# Stepwise edits to an antibody Fv against a helix-turn-helix protein

The target was a helix-turn-helix protein from Ruminiclostridium cellobioparum.

Target sequence: MSTKNKLKANINGKQIKIRLIELGMSQVDLARATGASKHYINHIISGYRSGYKYREAIEKVLGIKSE

Starting Fv, with each chain numbered sequentially: VH: QVQLVQSGAEVRKPGASVKVSCKASGDTFSRYFISWVRQAPGQGLEWMGSIVPILGTAAYAQKFQGRVTITADESTSTAYMELSSLRSEDTAIYYCARLSFGPRGFNSWGKGTLVTVSS VL: DIQMTQSPSTLSASIGDRVTITCRASEGIDFYVAWYQQKPGKAPKLLIYKADKLQSGAPSRFSGSGSGTDFTLTISSLQPDDFATYYCQQFYSFPDTFGGGTKLEIK

In silico complex, binder last:
């Protein structure tokens, strides 16, 4: 039985920022990859937006599991 | 060592389509941008579009919107560019290139695929 | 779309010369600029990224400068291997436009 539950997705701006650093990606790179605007990405990272519209794309590009 | 291996030269008549492949070696395919750049004889470099293979979505230059389709197959580590409704002006070398993370430019290029469009 | 205006289109110079090539972006692109060298029959080769960072393996006589909208590629002392065509490119925003190129010819 798998204990790796999905989890309650709790992706937040700190997690994104850390992962960008680990991958050597800029916020501009993430915006271009996902199709989001640079301002939208910045607002997700600062916590002003939930990022729901682009959550799946962000998670795939960054290799993040929100669980 | 990352290499981009492109399919061979193509000859087509006006109005036809062509599909060029770009196979990446190694495990660097899914999370990088794969881009297509063409160069007509004696002319400059022209960006056509890019894809992030893990997402499967592409961005295109407006000039090619509606005629170009860029796709990727993660299982074979291969990107494709298909250009339809060919004209003689589409005669060019078509390059694939990889854009590395952190604005590092196109640091890996395929050797190019010559596409000749003639009657 | 961001246009990259590259000048000059052709440049004649002698071995040992210091040469400069410029690109101007139609809007601010920070440091999201790369420079490429291309020789006939070959794919372009990255020389400079992030406006001023020398790509591994590129000769140290190449340097880049600029930020925002105005960018320069400099070759401090021209060598025979440097006669080629040079391109700038922005990748701040799609489409990732190239400059028109500068053909550097022997005088």
């Amino acid at each position: 039985m798998s204990t790796k539950n999905k989890l309650k997705a709790n992706i937040n701006g700190k997690q994104i920022k850390i992962r960008l650093i680990e991958l050597g990606m800029s916020q501009v790179d993430l915006a271009r990859a996902t199709g989001a605007s640079k301002h939208y990405i910045n607002h997700i990272i600062s916590g002003y937006r939930s990022g729901y519209k682009y959550r799946e794309a962000i998670e795939k590009v960054l290799g993040i599991k929100s669980e | 060592q990352v290499q981009l291996v492109q399919s061979g030269a193509e000859v087509r008549k006006p109005g036809a389509s062509v599909k060029v492949s770009c196979k990446a070696s190694g495990d660097t395919f899914s999370r990088y941008f794969i881009s297509w750049v063409r160069q007509a004889p004696g002319q400059g470099l022209e960006w056509m579009g890019s894809i992030v293979p893990i997402l499967g979505t592409a961005a295109y230059a407006q000039k090619f919107q509606g005629r170009v389709t860029i796709t990727a197959d993660e299982s074979t580590s291969t990107a494709y560019m298909e250009l339809s409704s060919l004209r003689s002006e589409d005669t060019a070398i078509y390059y694939c290139a990889r854009l590395s993370f952190g604005p590092r430019g196109f640091n890996s290029w395929g050797k190019g695929t010559l596409v000749t469009v003639s009657s | 779309d961001i246009q990259m205006t590259q000048s000059p289109s052709t440049l004649s110079a002698s071995i040992g010369d210091r040469v400069t090539i410029t690109c101007r972006a139609s809007e601010g692109i920070d440091f999201y600029v790369a420079w490429y060298q291309q020789k006939p029959g070959k794919a372009p080769k990255l020389l400079i990224y992030k406006a001023d960072k020398l790509q591994s393996g590129a000769p140290s006589r190449f340097s880049g400068s600029g930020s925002g909208t105005d960018f320069t590629l400099t070759i401090s002392s021209l060598q025979p291997d440097d006669f080629a065509t040079y391109y700038c490119q922005q990748f701040y925003s799609f489409p990732d436009t190239f400059g028109g190129g500068t053909k550097l010819e022997i005088k």

All structures and binding effects described here were predicted by computation, and none was measured.

Step 1. Heavy phenylalanine 101 in CDR-H3, which lay against target Met25, was changed to leucine. The edit was predicted to improve binding, and this design became the template, the running best on which further edits were made. Leucine touched target Met25 and Ala33, and heavy Arg31 gained a hydrogen bond to the target Lys60 backbone, although heavy Gly102 lost its hydrogen bonds and heavy Val52 its packing. A smaller, nonaromatic side chain may have suited this hydrophobic patch better.

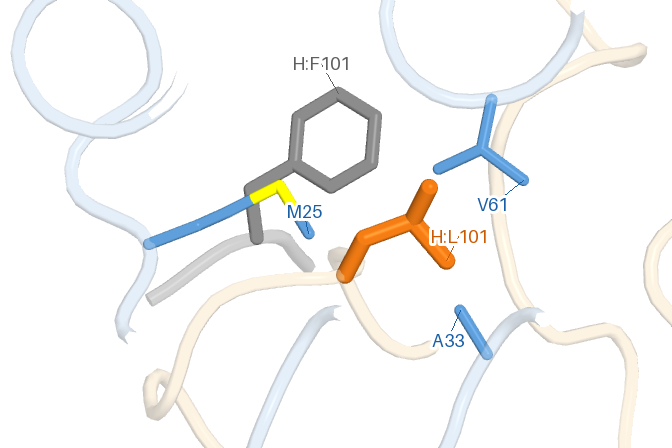
Heavy phenylalanine 101 (gray, overlaid on the new pose) to leucine (orange), with target Met25, Ala33 and Val61 (blue). In every panel, a dashed line is a polar contact in that particular model; only those that persist from model to model count as bonds in the text.

Step 2. Three edits were combined: heavy phenylalanine 33 to tyrosine (CDR-H1), heavy leucine 99 to methionine (CDR-H3) and light serine 93 to isoleucine (CDR-L3). The phenylalanine had rested on target Arg32 and Ala33, while the others only grazed Arg32. Predicted binding improved, and all three entered the template. Tyrosine kept the packing and added hydrogen bonds to target Arg32 and the Ala33 backbone. The other two stayed marginal, making the new hydroxyl a plausible contributor, though it was not tested alone.

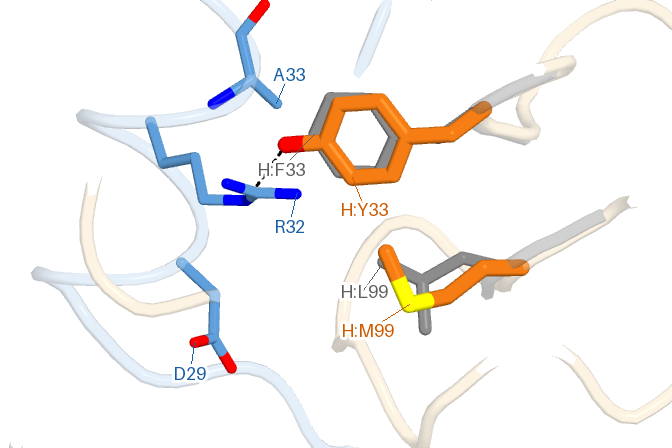
Heavy phenylalanine 33 to tyrosine and leucine 99 to methionine, with target Asp29, Arg32 and Ala33.

Step 3. Heavy glycine 102 in CDR-H3, in faint contact with target Met25 and Asp29, became isoleucine. Binding was predicted to stay about the same, so the template was kept. Isoleucine reached target Leu23 and Met25, but heavy Leu101 came away from that methionine, suggesting that one contact had merely replaced another.

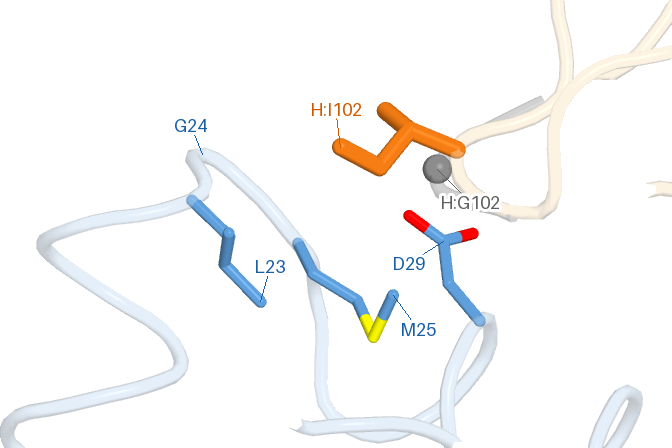
Heavy glycine 102 to isoleucine, with target Leu23, Gly24, Met25 and Asp29.

Step 4. Heavy glycine 102 to isoleucine was repeated with heavy threonine 28 to serine (CDR-H1) and heavy phenylalanine 106 to leucine (CDR-H3), two positions without stable target contacts. The set left predicted binding essentially unchanged and was not adopted. Isoleucine covered target Leu23, Gly24 and Met25, again at the expense of heavy Leu101, while the other new residues remained out of contact.

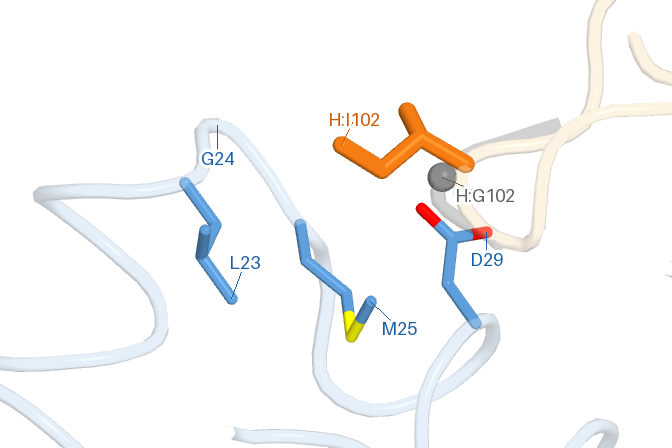
Heavy glycine 102 to isoleucine in the combined variant, with target Leu23, Gly24 and Met25.

Step 5. Heavy leucine 101, which in the template contacted target Met25 and Val61, was changed to tyrosine. This was predicted to impair binding, and leucine stayed. Tyrosine touched both residues and target Ala33, but heavy Arg31 lost its bond to the target Lys60 backbone. That bond had also been absent with phenylalanine, so an aromatic ring here may have shifted the neighboring interface.

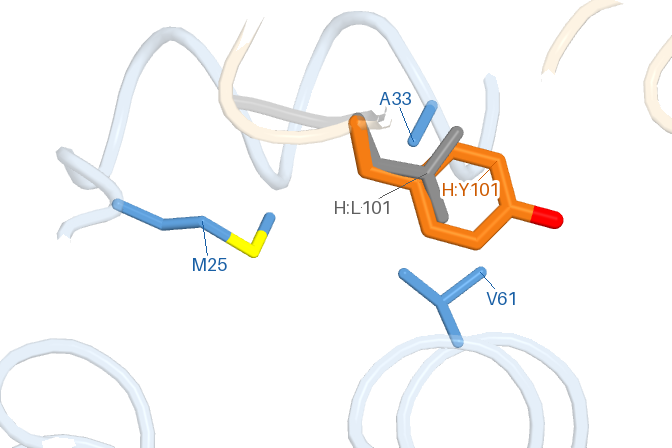
Heavy leucine 101 to tyrosine, with target Met25, Ala33 and Val61.

Step 6. In CDR-L3, light phenylalanine 91 was changed to threonine, phenylalanine 94 to glutamate and aspartate 96 to tyrosine. These had held target Arg32 through a backbone hydrogen bond, packing and a salt bridge, respectively. The combination was predicted to impair binding severely and was discarded. None of the new residues kept a stable contact, and heavy Tyr33 lost its hydrogen bonds and its packing against the arginine. Light Tyr92 engaged target Arg32 instead, apparently a poor substitute for the dismantled pocket.

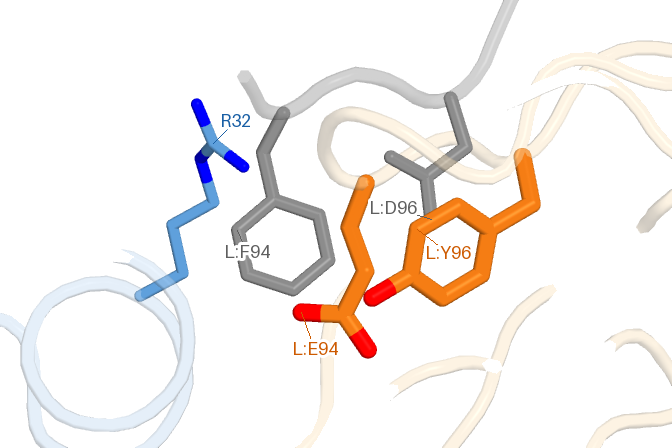
Light phenylalanine 94 to glutamate and aspartate 96 to tyrosine, with target Arg32.

Step 7. Heavy valine 52 to leucine (CDR-H2) accompanied light phenylalanine 94 to histidine and light aspartate 96 to glutamate. The valine had only brushed target Ala33, while both light residues met target Arg32. Predicted binding was impaired, and the template stood. Leucine packed against target Ala33, histidine hydrogen-bonded to Arg32 and glutamate preserved the salt bridge, yet heavy Tyr33 lost its bond to that arginine. The longer acid or the histidine may have repositioned it.

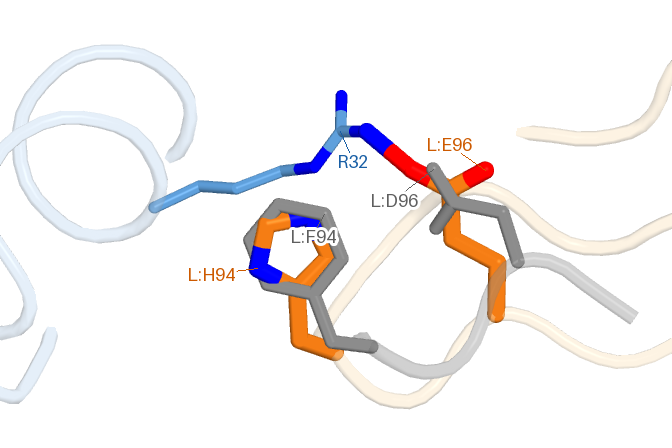
Light phenylalanine 94 to histidine and aspartate 96 to glutamate, with target Arg32.

Step 8. Heavy tyrosine 33 was returned to phenylalanine, alongside heavy glycine 56 to aspartate (CDR-H2) and heavy glycine 102 to proline. The tyrosine had bonded to target Arg32 and Ala33, whereas the glycines made little or no contact. A large impairment of binding was predicted, and none was kept. The hydroxyl's bonds disappeared, aspartate found no partner, and proline lay against target Gly24 and Met25. Heavy Leu101 left target Val61, while heavy Arg31 switched backbone partners and approached the like-charged target Arg19. Lost bonds and repulsion could both have contributed.

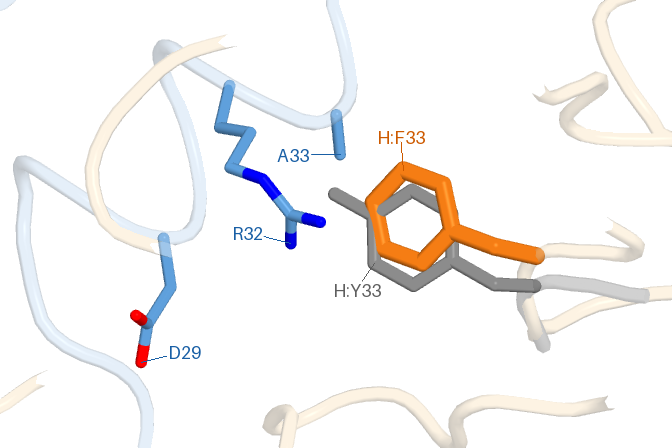
Heavy tyrosine 33 to phenylalanine, with target Asp29, Arg32 and Ala33.

Step 9. Heavy threonine 57 in CDR-H2, which had no persistent target contact, was changed to leucine. With no appreciable change in predicted binding, threonine was retained. Leucine reached target Thr34, but light Tyr92 lost a hydrogen bond to target Lys38, possibly offsetting the added packing.

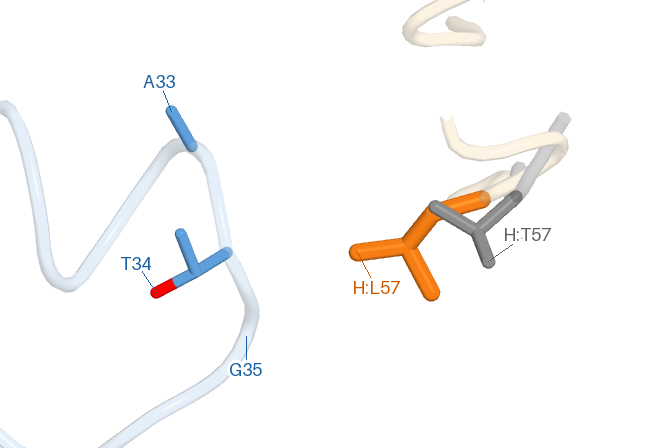
Heavy threonine 57 to leucine, with target Ala33, Thr34 and Gly35.

Step 10. Light tyrosine 32 to leucine (CDR-L1) was combined with light phenylalanine 91 to leucine and light aspartate 96 to glutamate. The tyrosine had hydrogen-bonded to target Ser26 and Asp29, and the other two had engaged Arg32. Together they were predicted to impair binding greatly and were dropped. The salt bridge survived, but neither leucine retained its predecessor's hydrogen bonding. The bonds from heavy Tyr33 to target Arg32 and from light Tyr92 to target Lys38 also vanished. Charge pairing alone seemed unable to replace this polar network.

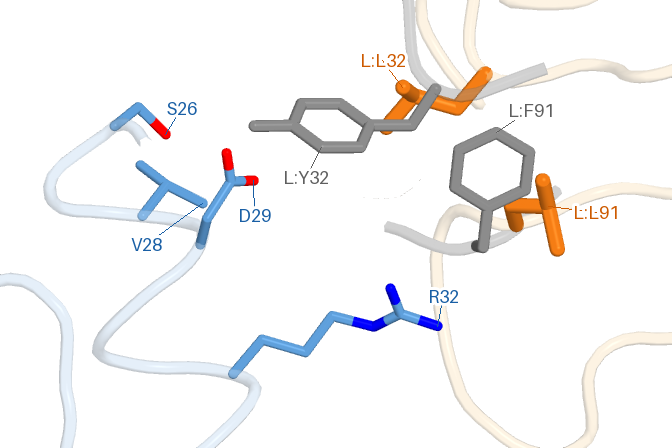
Light tyrosine 32 and phenylalanine 91 each to leucine, with target Ser26, Val28, Asp29 and Arg32.

Step 11. Light aspartate 96, the salt-bridge partner of target Arg32, was changed to glutamine. This single edit was predicted to impair binding sharply and was rejected. The neutral amide scarcely reached the arginine, which gained a bond to the light Tyr92 backbone but lost the one to heavy Tyr33. Light Tyr92 also lost its bond to target Lys38. Aspartate therefore probably both balanced the arginine's charge and positioned it for other partners.

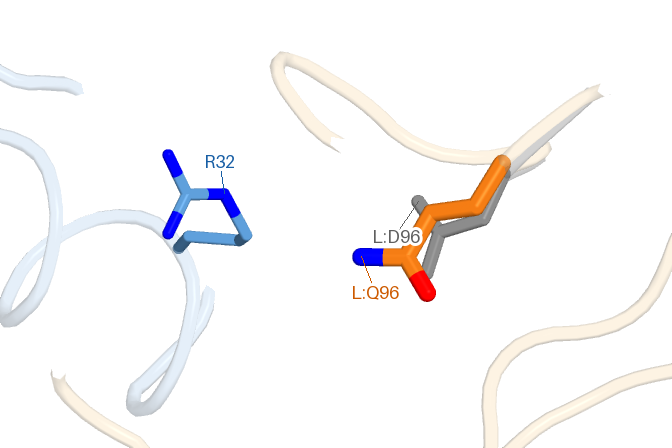
Light aspartate 96 to glutamine, with target Arg32.

Step 12. Light phenylalanine 94, which flanked target Arg32, was changed to proline. The predicted effect on binding was negligible, and the template was unchanged. Proline also packed against the arginine, suggesting that this contact did not require an aromatic ring.

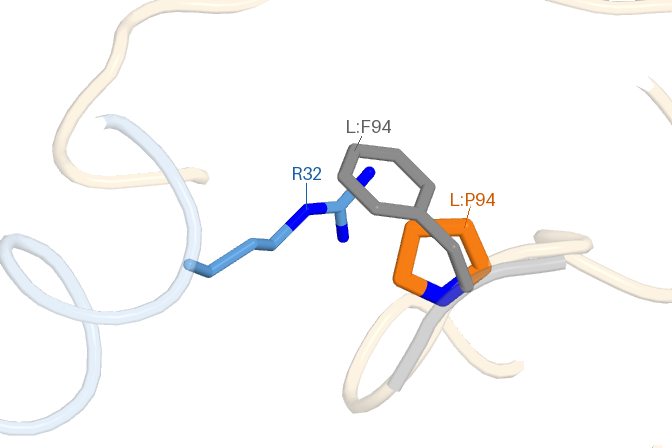
Light phenylalanine 94 to proline, with target Arg32.

Step 13. Heavy leucine 101, seated on target Met25 and Val61, was changed to valine. Valine was predicted to impair binding and was not carried forward. It touched target Met25, Ala33 and Val61, and heavy Arg31 gained packing on that last residue, so the contacts did not explain the result. Its shorter, beta-branched side chain may have filled the patch less snugly.

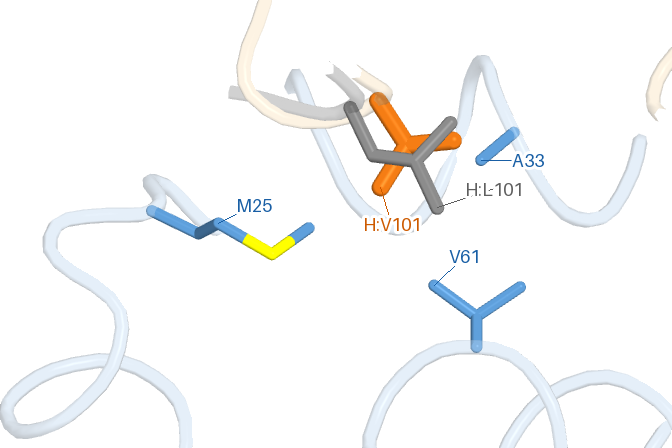
Heavy leucine 101 to valine, with target Met25, Ala33 and Val61.

Step 14. Light phenylalanine 94, beside target Arg32, was next changed to glutamine. Predicted binding held roughly level, and phenylalanine remained. Glutamine maintained the packing, although heavy Leu101 lost contact with target Met25. The position thus appeared to tolerate a polar side chain as well.

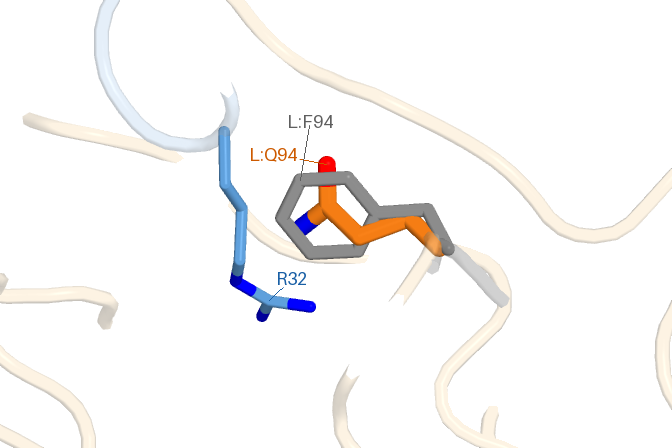
Light phenylalanine 94 to glutamine, with target Arg32.

Step 15. Heavy isoleucine 54 in CDR-H2 was changed to leucine, heavy threonine 57 to arginine and heavy glycine 102 to threonine. Only the isoleucine had made a firm contact, with target Lys60. Binding was predicted to be little affected, and the edits were set aside. Leucine kept that contact, while arginine bonded to the target Thr34 backbone and lay along Thr34 and Gly35. Threonine took over target Met25 from heavy Leu101, and heavy Arg31 gained a bond to the target Val61 backbone. The added polar contacts may only have repaid the cost of displacing water.

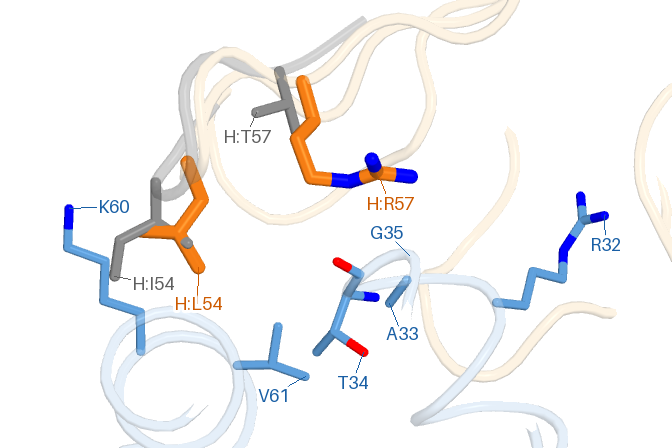
Heavy threonine 57 to arginine and isoleucine 54 to leucine, with target Thr34, Gly35 and Lys60.

Step 16. Light isoleucine 93, at the fringe of target Arg32, was changed to glutamate. The edit was about neutral for predicted binding and was not retained. Glutamate stayed equally peripheral and formed no salt bridge, suggesting that an opposite charge needed proper placement to help.

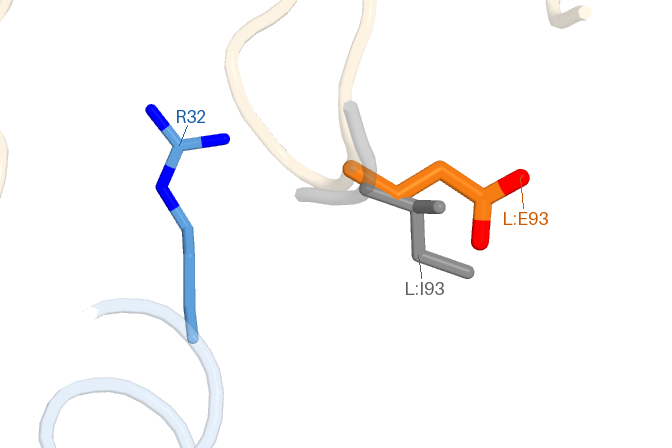
Light isoleucine 93 to glutamate, with target Arg32.

The best design was the template from step 2, carrying heavy Tyr33, Met99 and Leu101 and light Ile93. Relative to the start, its edits were predicted to improve binding greatly, although confidence in the modelled interface was only moderate.

Final sequence: VH: QVQLVQSGAEVRKPGASVKVSCKASGDTFSRYYISWVRQAPGQGLEWMGSIVPILGTAAYAQKFQGRVTITADESTSTAYMELSSLRSEDTAIYYCARMSLGPRGFNSWGKGTLVTVSS VL: DIQMTQSPSTLSASIGDRVTITCRASEGIDFYVAWYQQKPGKAPKLLIYKADKLQSGAPSRFSGSGSGTDFTLTISSLQPDDFATYYCQQFYIFPDTFGGGTKLEIK

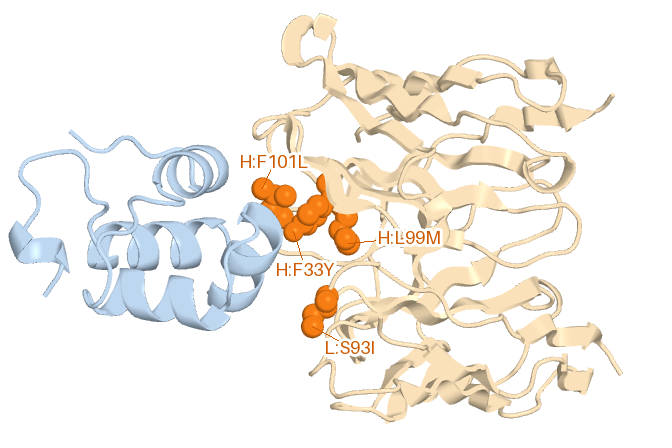
The final complex, with the target pale blue, the binder pale orange and side chains differing from the start as orange spheres.

Above all, the predictions favored a well-arranged pocket for target Arg32: a short acid at light 96, a tyrosine at heavy 33 and a backbone hydrogen bond from light 91. On the hydrophobic patch at target Met25 and Val61, they preferred leucine at heavy 101 to phenylalanine, tyrosine or valine. Around these sites, heavy Ile54 and Leu55 supplied aliphatic packing near target Lys60, heavy Arg31 bonded to its backbone, and light Tyr32 and Tyr92 offered hydrogen bonds to target Ser26, Asp29 and Lys38, though none of these was edited alone.

Light 93 accepted glutamate, light 94 accepted proline or glutamine, and extra contacts from heavy 57 or 102 brought no predicted gain. The changes to avoid were removing the charge at light 96 and disturbing the bond between heavy Tyr33 and target Arg32, since every step that lost this bond was predicted to impair binding, even when a salt bridge remained.